# Designing a nanobody against an Aquimarina metalloprotease

The target is a matrixin family metalloprotease from Aquimarina, possibly a single domain of it.

Target sequence: MKKLLLIISILSFLSCSSEEDHSPENIMDMIFVENPERTVKVNIIYVESQDSSDKSSYNLDEKEFINYLNGYYFHRLGIGLEIDESKKLINDELYDLTDNQGSEPSTFFTQSQETYDKDKINIYIIKRSNIRGIAGMGRSQRVLLTDEHLFTSTSPHEIGHALGLFHTHETGNIMSTEEKALRQSFNKEQEEKIKKRIDQINLGS

Starting nanobody, numbered sequentially along the chain: QVQLQESGGGLVQAGGSLRLSCAASGSLSRFNRVGWYRQAPGKQREFVAISIGEGSFYAGSVKGRFTISRDNAKNTVYLQMNSLEPEDTAVYYCNVQDREGEYWGQGTQVTVSA

Nothing here has been measured: the structures and all effects on binding are a model's predictions.

## CDR1 and the neighbouring loops

What does p.Asn32Val do in CDR1, where the binder's Asn32 rests against target Asn26 and hydrogen-bonds to the backbone of target Ala181?

Computed binding goes up, and this becomes the working design. Val32 gives up the hydrogen bond and only grazes target Ile27, so its contacts do not readily explain the gain.

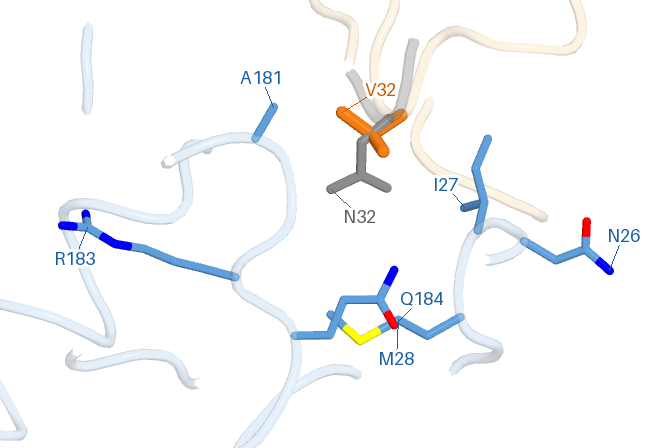
The p.Asn32Val site, with the old side chain in gray, the new one in orange and target residues, including Asn26, Ile27 and Ala181, in blue. These views use one predicted model apiece and draw its polar contacts as dashes; the description keeps to bonds found in a majority of the models.

Binder Val32 now grazes target Ile27, while Gly55 in CDR2 brushes target Met30 and Tyr72. How does p.Val32Ser + p.Gly55Ala fare?

The pair is expected to hurt badly and is dropped. Ser32 sits against Ile27 and Ala55 keeps glycine's light contacts, but binder Gln97 loses its packing with target Ala181. Position 32 may prefer a nonpolar group, or the loop may need glycine's backbone freedom; this design cannot separate the two.

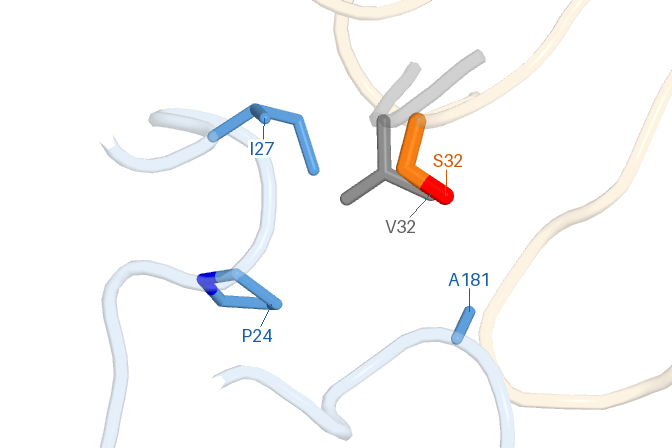
The p.Val32Ser replacement beside target Pro24, Ile27 and Ala181.

## CDR2 and CDR3

In CDR2, Phe57 lies among target Met30, Glu64, Tyr68, Tyr72 and Phe151, and in CDR3, Arg99 leans on target Leu182. What follows from p.Phe57Tyr + p.Arg99Val?

Computed binding goes down sharply, and the working design stays as it is. The model cannot place the nanobody reliably, so there are no new contacts to read, and either replacement could be responsible.

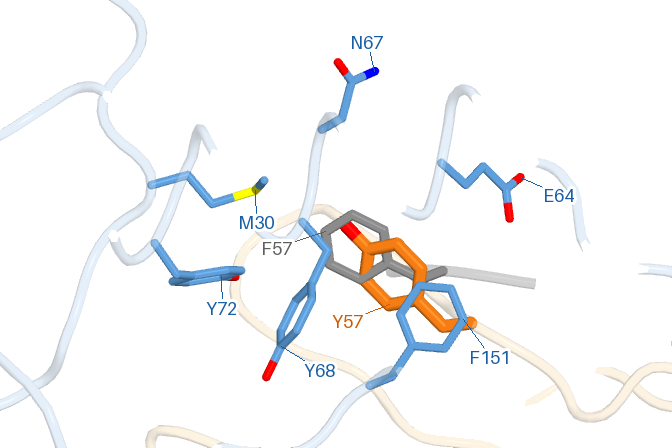
The p.Phe57Tyr replacement among target Met30, Glu64, Asn67, Tyr68, Tyr72 and Phe151.

What about p.Ser56Ala, at a CDR2 residue that only skims target Glu64?

Predicted binding is about the same, so Ser56 stays. Alanine skims Glu64 just as serine does, suggesting that the hydroxyl contributes little here.

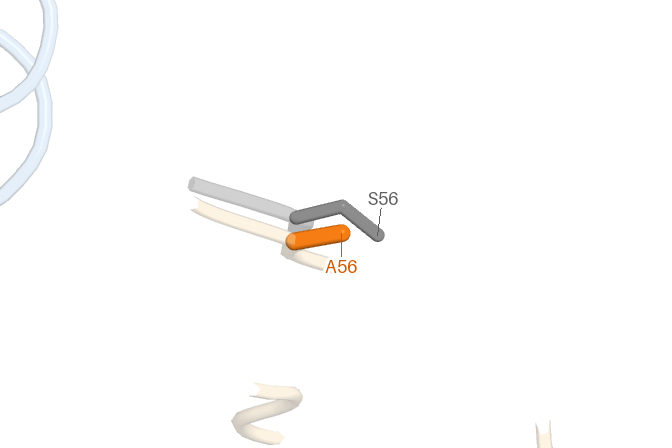
The p.Ser56Ala replacement, with no target residue near enough to be drawn.

What happens with p.Phe57Tyr alone, which adds a hydroxyl to the ring lying against target Met30, Glu64, Tyr68, Tyr72 and Phe151?

It is expected to hurt greatly even with binder Arg99 intact, and it is set aside. No dependable binding geometry emerges. The largely aromatic surroundings may offer the hydroxyl neither room nor a suitable hydrogen-bond partner.

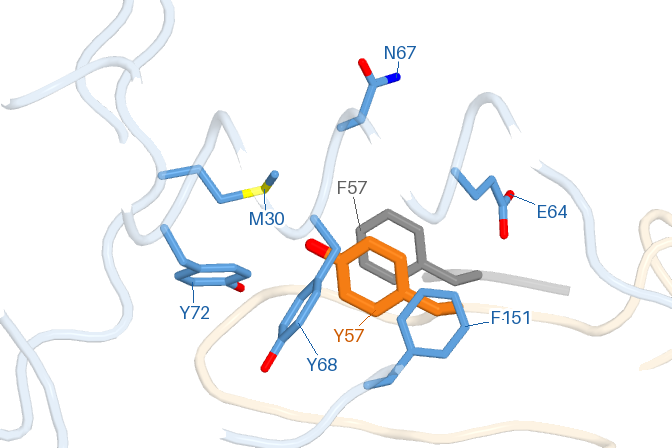
A close view of p.Phe57Tyr with target residues including Tyr68, Tyr72 and Phe151.

With p.Phe57Leu, the same target cluster meets a side chain that is still hydrophobic but has no ring. How does the prediction respond?

Computed binding falls steeply, and Phe57 is retained. Again the model finds no convincing placement. Hydrophobicity alone seems insufficient, perhaps because a smaller, branched side chain cannot match a flat ring's fit against the target's aromatic residues.

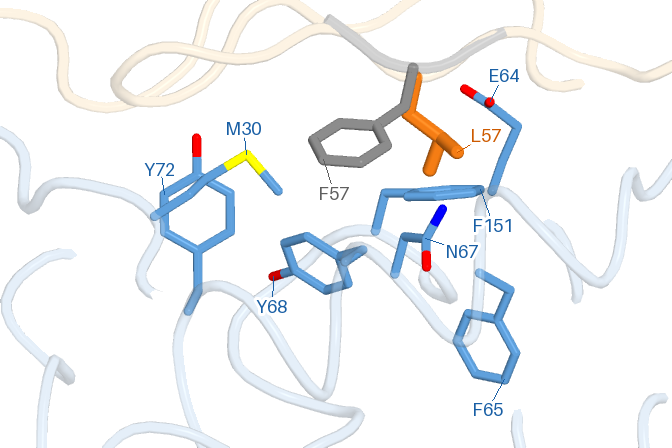
The p.Phe57Leu variant laid onto the earlier design's pose, near target Met30, Phe65, Tyr68, Tyr72 and Phe151.

Ile52 in CDR2 lies against target Tyr68 and Tyr72 and makes a backbone hydrogen bond to Tyr72. What is the effect of p.Ile52Lys?

Computed binding goes up by a large margin, and Lys52 joins Val32 in the working design. Lysine keeps both interactions with Tyr72 but leaves Tyr68, which binder Ile50 now contacts; binder Val32 also gains packing against target Pro24. Plausibly, lysine's flexible carbon chain lies along the tyrosine ring while its charged tip stays in water, letting nearby residues settle. No salt bridge appears for it.

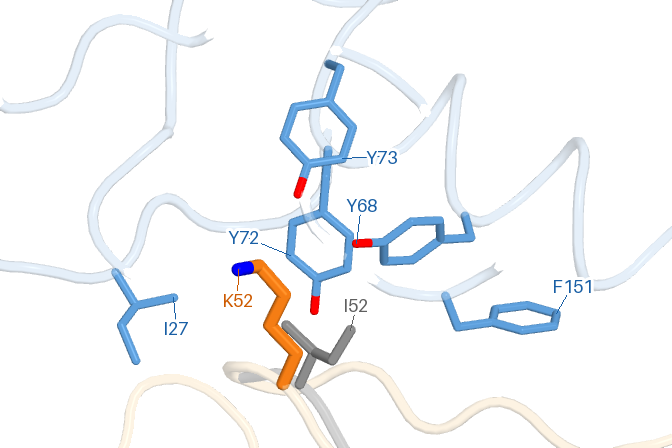
The p.Ile52Lys replacement with target Ile27, Tyr68, Tyr72, Tyr73 and Phe151.

In CDR3, Gln97 rests on target Ala181, and Glu100 has no lasting contact with the target. What comes of p.Gln97Glu + p.Glu100Asn, which moves a negative charge along the loop?

The pair is expected to help, and both replacements are carried forward. Glu97 still rests on Ala181, and Asn100 finds no steady partner. Packing is lost between binder Ile50 and target Tyr68, and between binder Phe57 and target Asn67. These contacts do not account for the gain, and neither replacement can be credited alone.

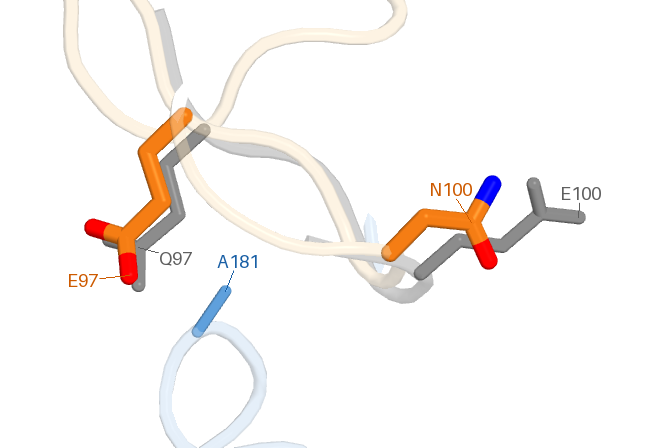
The p.Gln97Glu + p.Glu100Asn replacements, shown with target Ala181.

Binder Lys52 holds target Tyr72 through packing and a backbone hydrogen bond. How does p.Lys52Leu compare?

Computed binding goes far down, so lysine stays. Leu52 keeps both interactions and adds packing with target Tyr68, much like the original isoleucine. Elsewhere, binder Arg33 gains contact with target Thr152, and binder Gln44 loses target Arg128. Both branched, nonpolar residues trail lysine despite reaching Tyr68, which suggests that shape or charge matters more than extra packing.

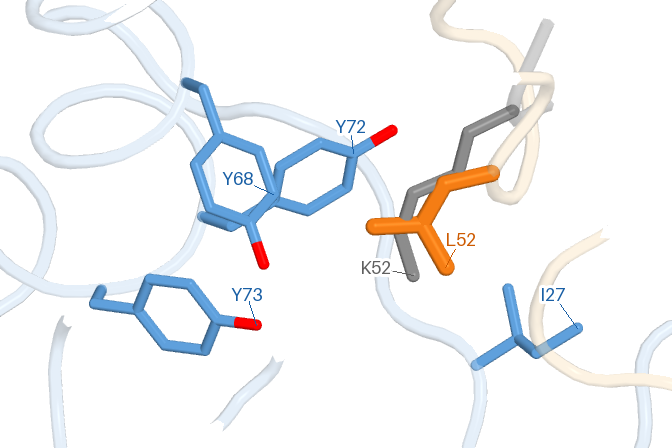
The p.Lys52Leu replacement beside target Ile27, Tyr68, Tyr72 and Tyr73.

## The target's N-terminal loop

Ser29 in CDR1 has no steady target partner, and Gly55 in CDR2 now makes a backbone hydrogen bond to target Tyr72. What does p.Ser29Thr + p.Gly55Arg bring?

This design is expected to hurt and is not kept. Thr29 brushes target His22, Ser23 and Pro24, while Arg55 trades the Tyr72 bond for a salt bridge with target Asp29 and packing against Met30. Binder Lys52 and Glu102 gain hydrogen bonds to target Tyr73 and His149, respectively, but binder Tyr58 loses its backbone bond to target Glu64. The lost CDR2 backbone bonds may outweigh the additions, though neither replacement is tested alone.

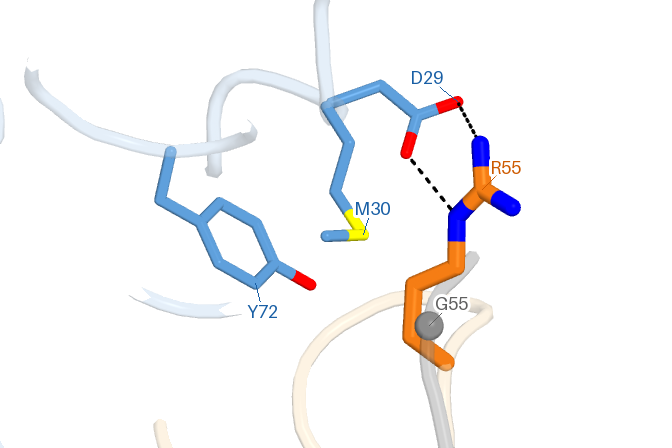
The p.Gly55Arg replacement with target Asp29, Met30 and Tyr72.

Does p.Ser29Asn, at that same unengaged CDR1 serine, make a difference?

Computed binding holds roughly level, and the working design keeps Ser29. Asn29 makes only glancing contact with target Asp21, His22, Ser23 and Pro24, probably too light to matter.

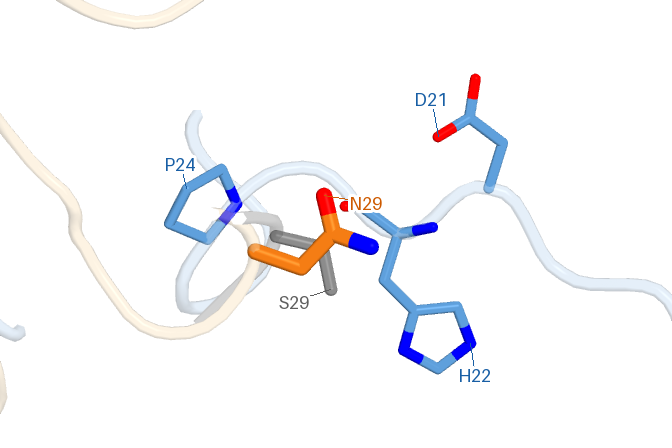
The p.Ser29Asn replacement near target Asp21, His22 and Pro24.

## Around target Tyr68, Tyr72 and Phe151

Binder Phe57 still sits among target Met30, Glu64, Tyr68, Tyr72 and Phe151. How does p.Phe57Tyr behave now that the binder carries Lys52, Glu97 and Asn100?

Once more, computed binding goes down heavily, and the replacement is discarded. The complex cannot be modelled with confidence. The apparent intolerance of the hydroxyl thus persists despite the changes elsewhere in the binder.

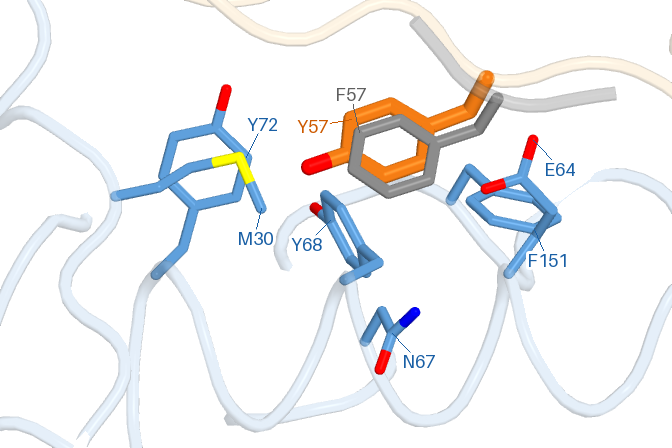
The p.Phe57Tyr site, surrounded by target Met30, Glu64, Asn67, Tyr68, Tyr72 and Phe151.

Methionine is long and unbranched like lysine, but uncharged. What does p.Lys52Met do where binder Lys52 lies against target Tyr72 and bonds to it through the backbone?

It is expected to hurt, though less than leucine, and Lys52 remains. Met52 preserves both Tyr72 interactions and reaches target Met28, while binder Phe57 regains target Asn67. The added contacts do not explain the decline. One reading of all the variants here is that an unbranched chain suits the site and a charged tip suits it further.

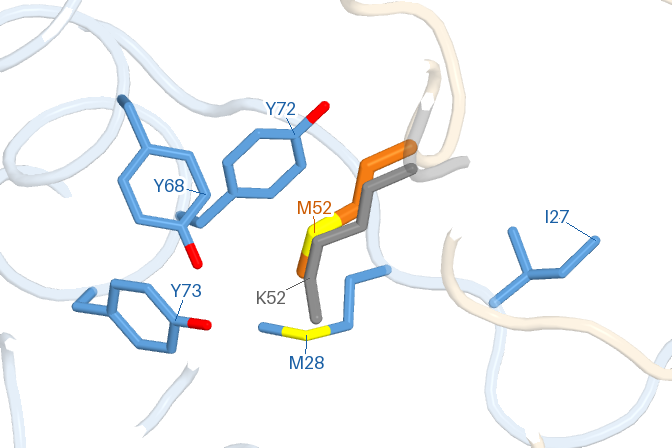
The p.Lys52Met replacement with target Ile27, Met28, Tyr68, Tyr72 and Tyr73.

Ile50 in CDR2 presses against target Phe151, while binder Ser29 has no regular contact. What is the result of p.Ser29Thr + p.Ile50Gln?

Computed binding drops a long way, and neither replacement is adopted. The model gives no trustworthy arrangement of the two proteins. A polar amide beside the Phe151 ring is the likelier cause, since an earlier design containing Thr29 still docks, but Gln50 is not tested by itself.

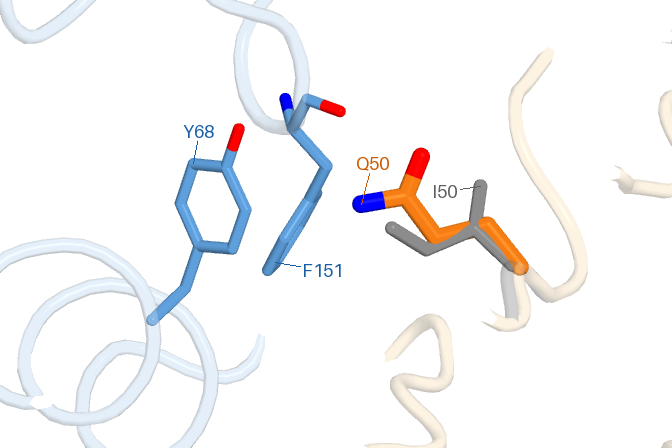
The p.Ile50Gln replacement laid onto the earlier design's pose, with target Tyr68 and Phe151.

What if p.Phe57Thr puts a small, polar side chain in place of the ring that touches target Met30, Glu64, Tyr68, Tyr72 and Phe151?

The replacement is expected to hurt severely, and the working design is unchanged. No reliable complex is predicted. Threonine probably leaves much of the space unfilled; taken with tyrosine and leucine, it points to a need for phenylalanine's particular size, flatness and nonpolar edge.

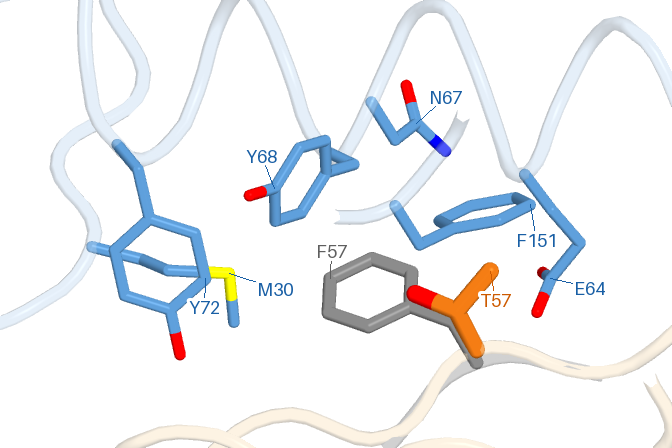
The p.Phe57Thr variant laid onto the earlier design's pose, among target Met30, Glu64, Tyr68, Tyr72 and Phe151.

## The whole interface

The best design overall is p.Asn32Val + p.Ile52Lys + p.Gln97Glu + p.Glu100Asn. Its computed binding is far above that of the starting nanobody, and its interface is predicted with confidence.

Final sequence: QVQLQESGGGLVQAGGSLRLSCAASGSLSRFVRVGWYRQAPGKQREFVAISKGEGSFYAGSVKGRFTISRDNAKNTVYLQMNSLEPEDTAVYYCNVEDRNGEYWGQGTQVTVSA

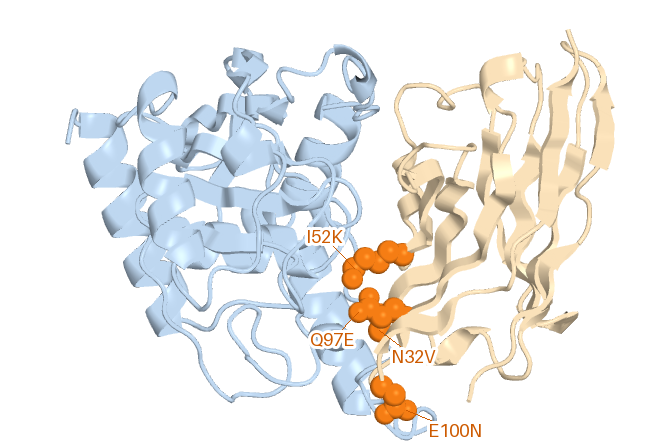
The final complex, with the target in pale blue, the binder in pale orange and the side chains that differ from the start as orange spheres.

The predictions favor a binder whose CDR2 fits the target's aromatic patch of Tyr68, Tyr72 and Phe151. That means phenylalanine at binder position 57, flexible and charged lysine at 52, and probably a nonpolar residue such as isoleucine at 50. Glycine at 55 also looks worth keeping, although the evidence at 50 and 55 comes only from paired replacements. In the other loops, the predictions favor valine at 32 and the combination of Glu97 and Asn100, while the single replacements at 29 and 56 make little difference.

The binder's framework supplies further modelled contacts, none probed by a replacement. Phe47 meets target Phe151, Tyr37 and Arg45 engage target Glu148, and Gln44 lies against target Lys127 and Arg128. Gly60 and Ser61 hydrogen-bond to target Asn59, and Lys63 forms salt bridges with target Asp61 and Glu64. From CDR3, Arg99 adds a salt bridge to target Glu179 and leans on Leu182.

The predictions argue against tyrosine, leucine or threonine at 57, nonpolar substitutes for lysine at 52 and, more tentatively, a polar residue at 50. Above all, they favor preserving the fit of CDR2 and its backbone hydrogen bonds over simply collecting more contacts.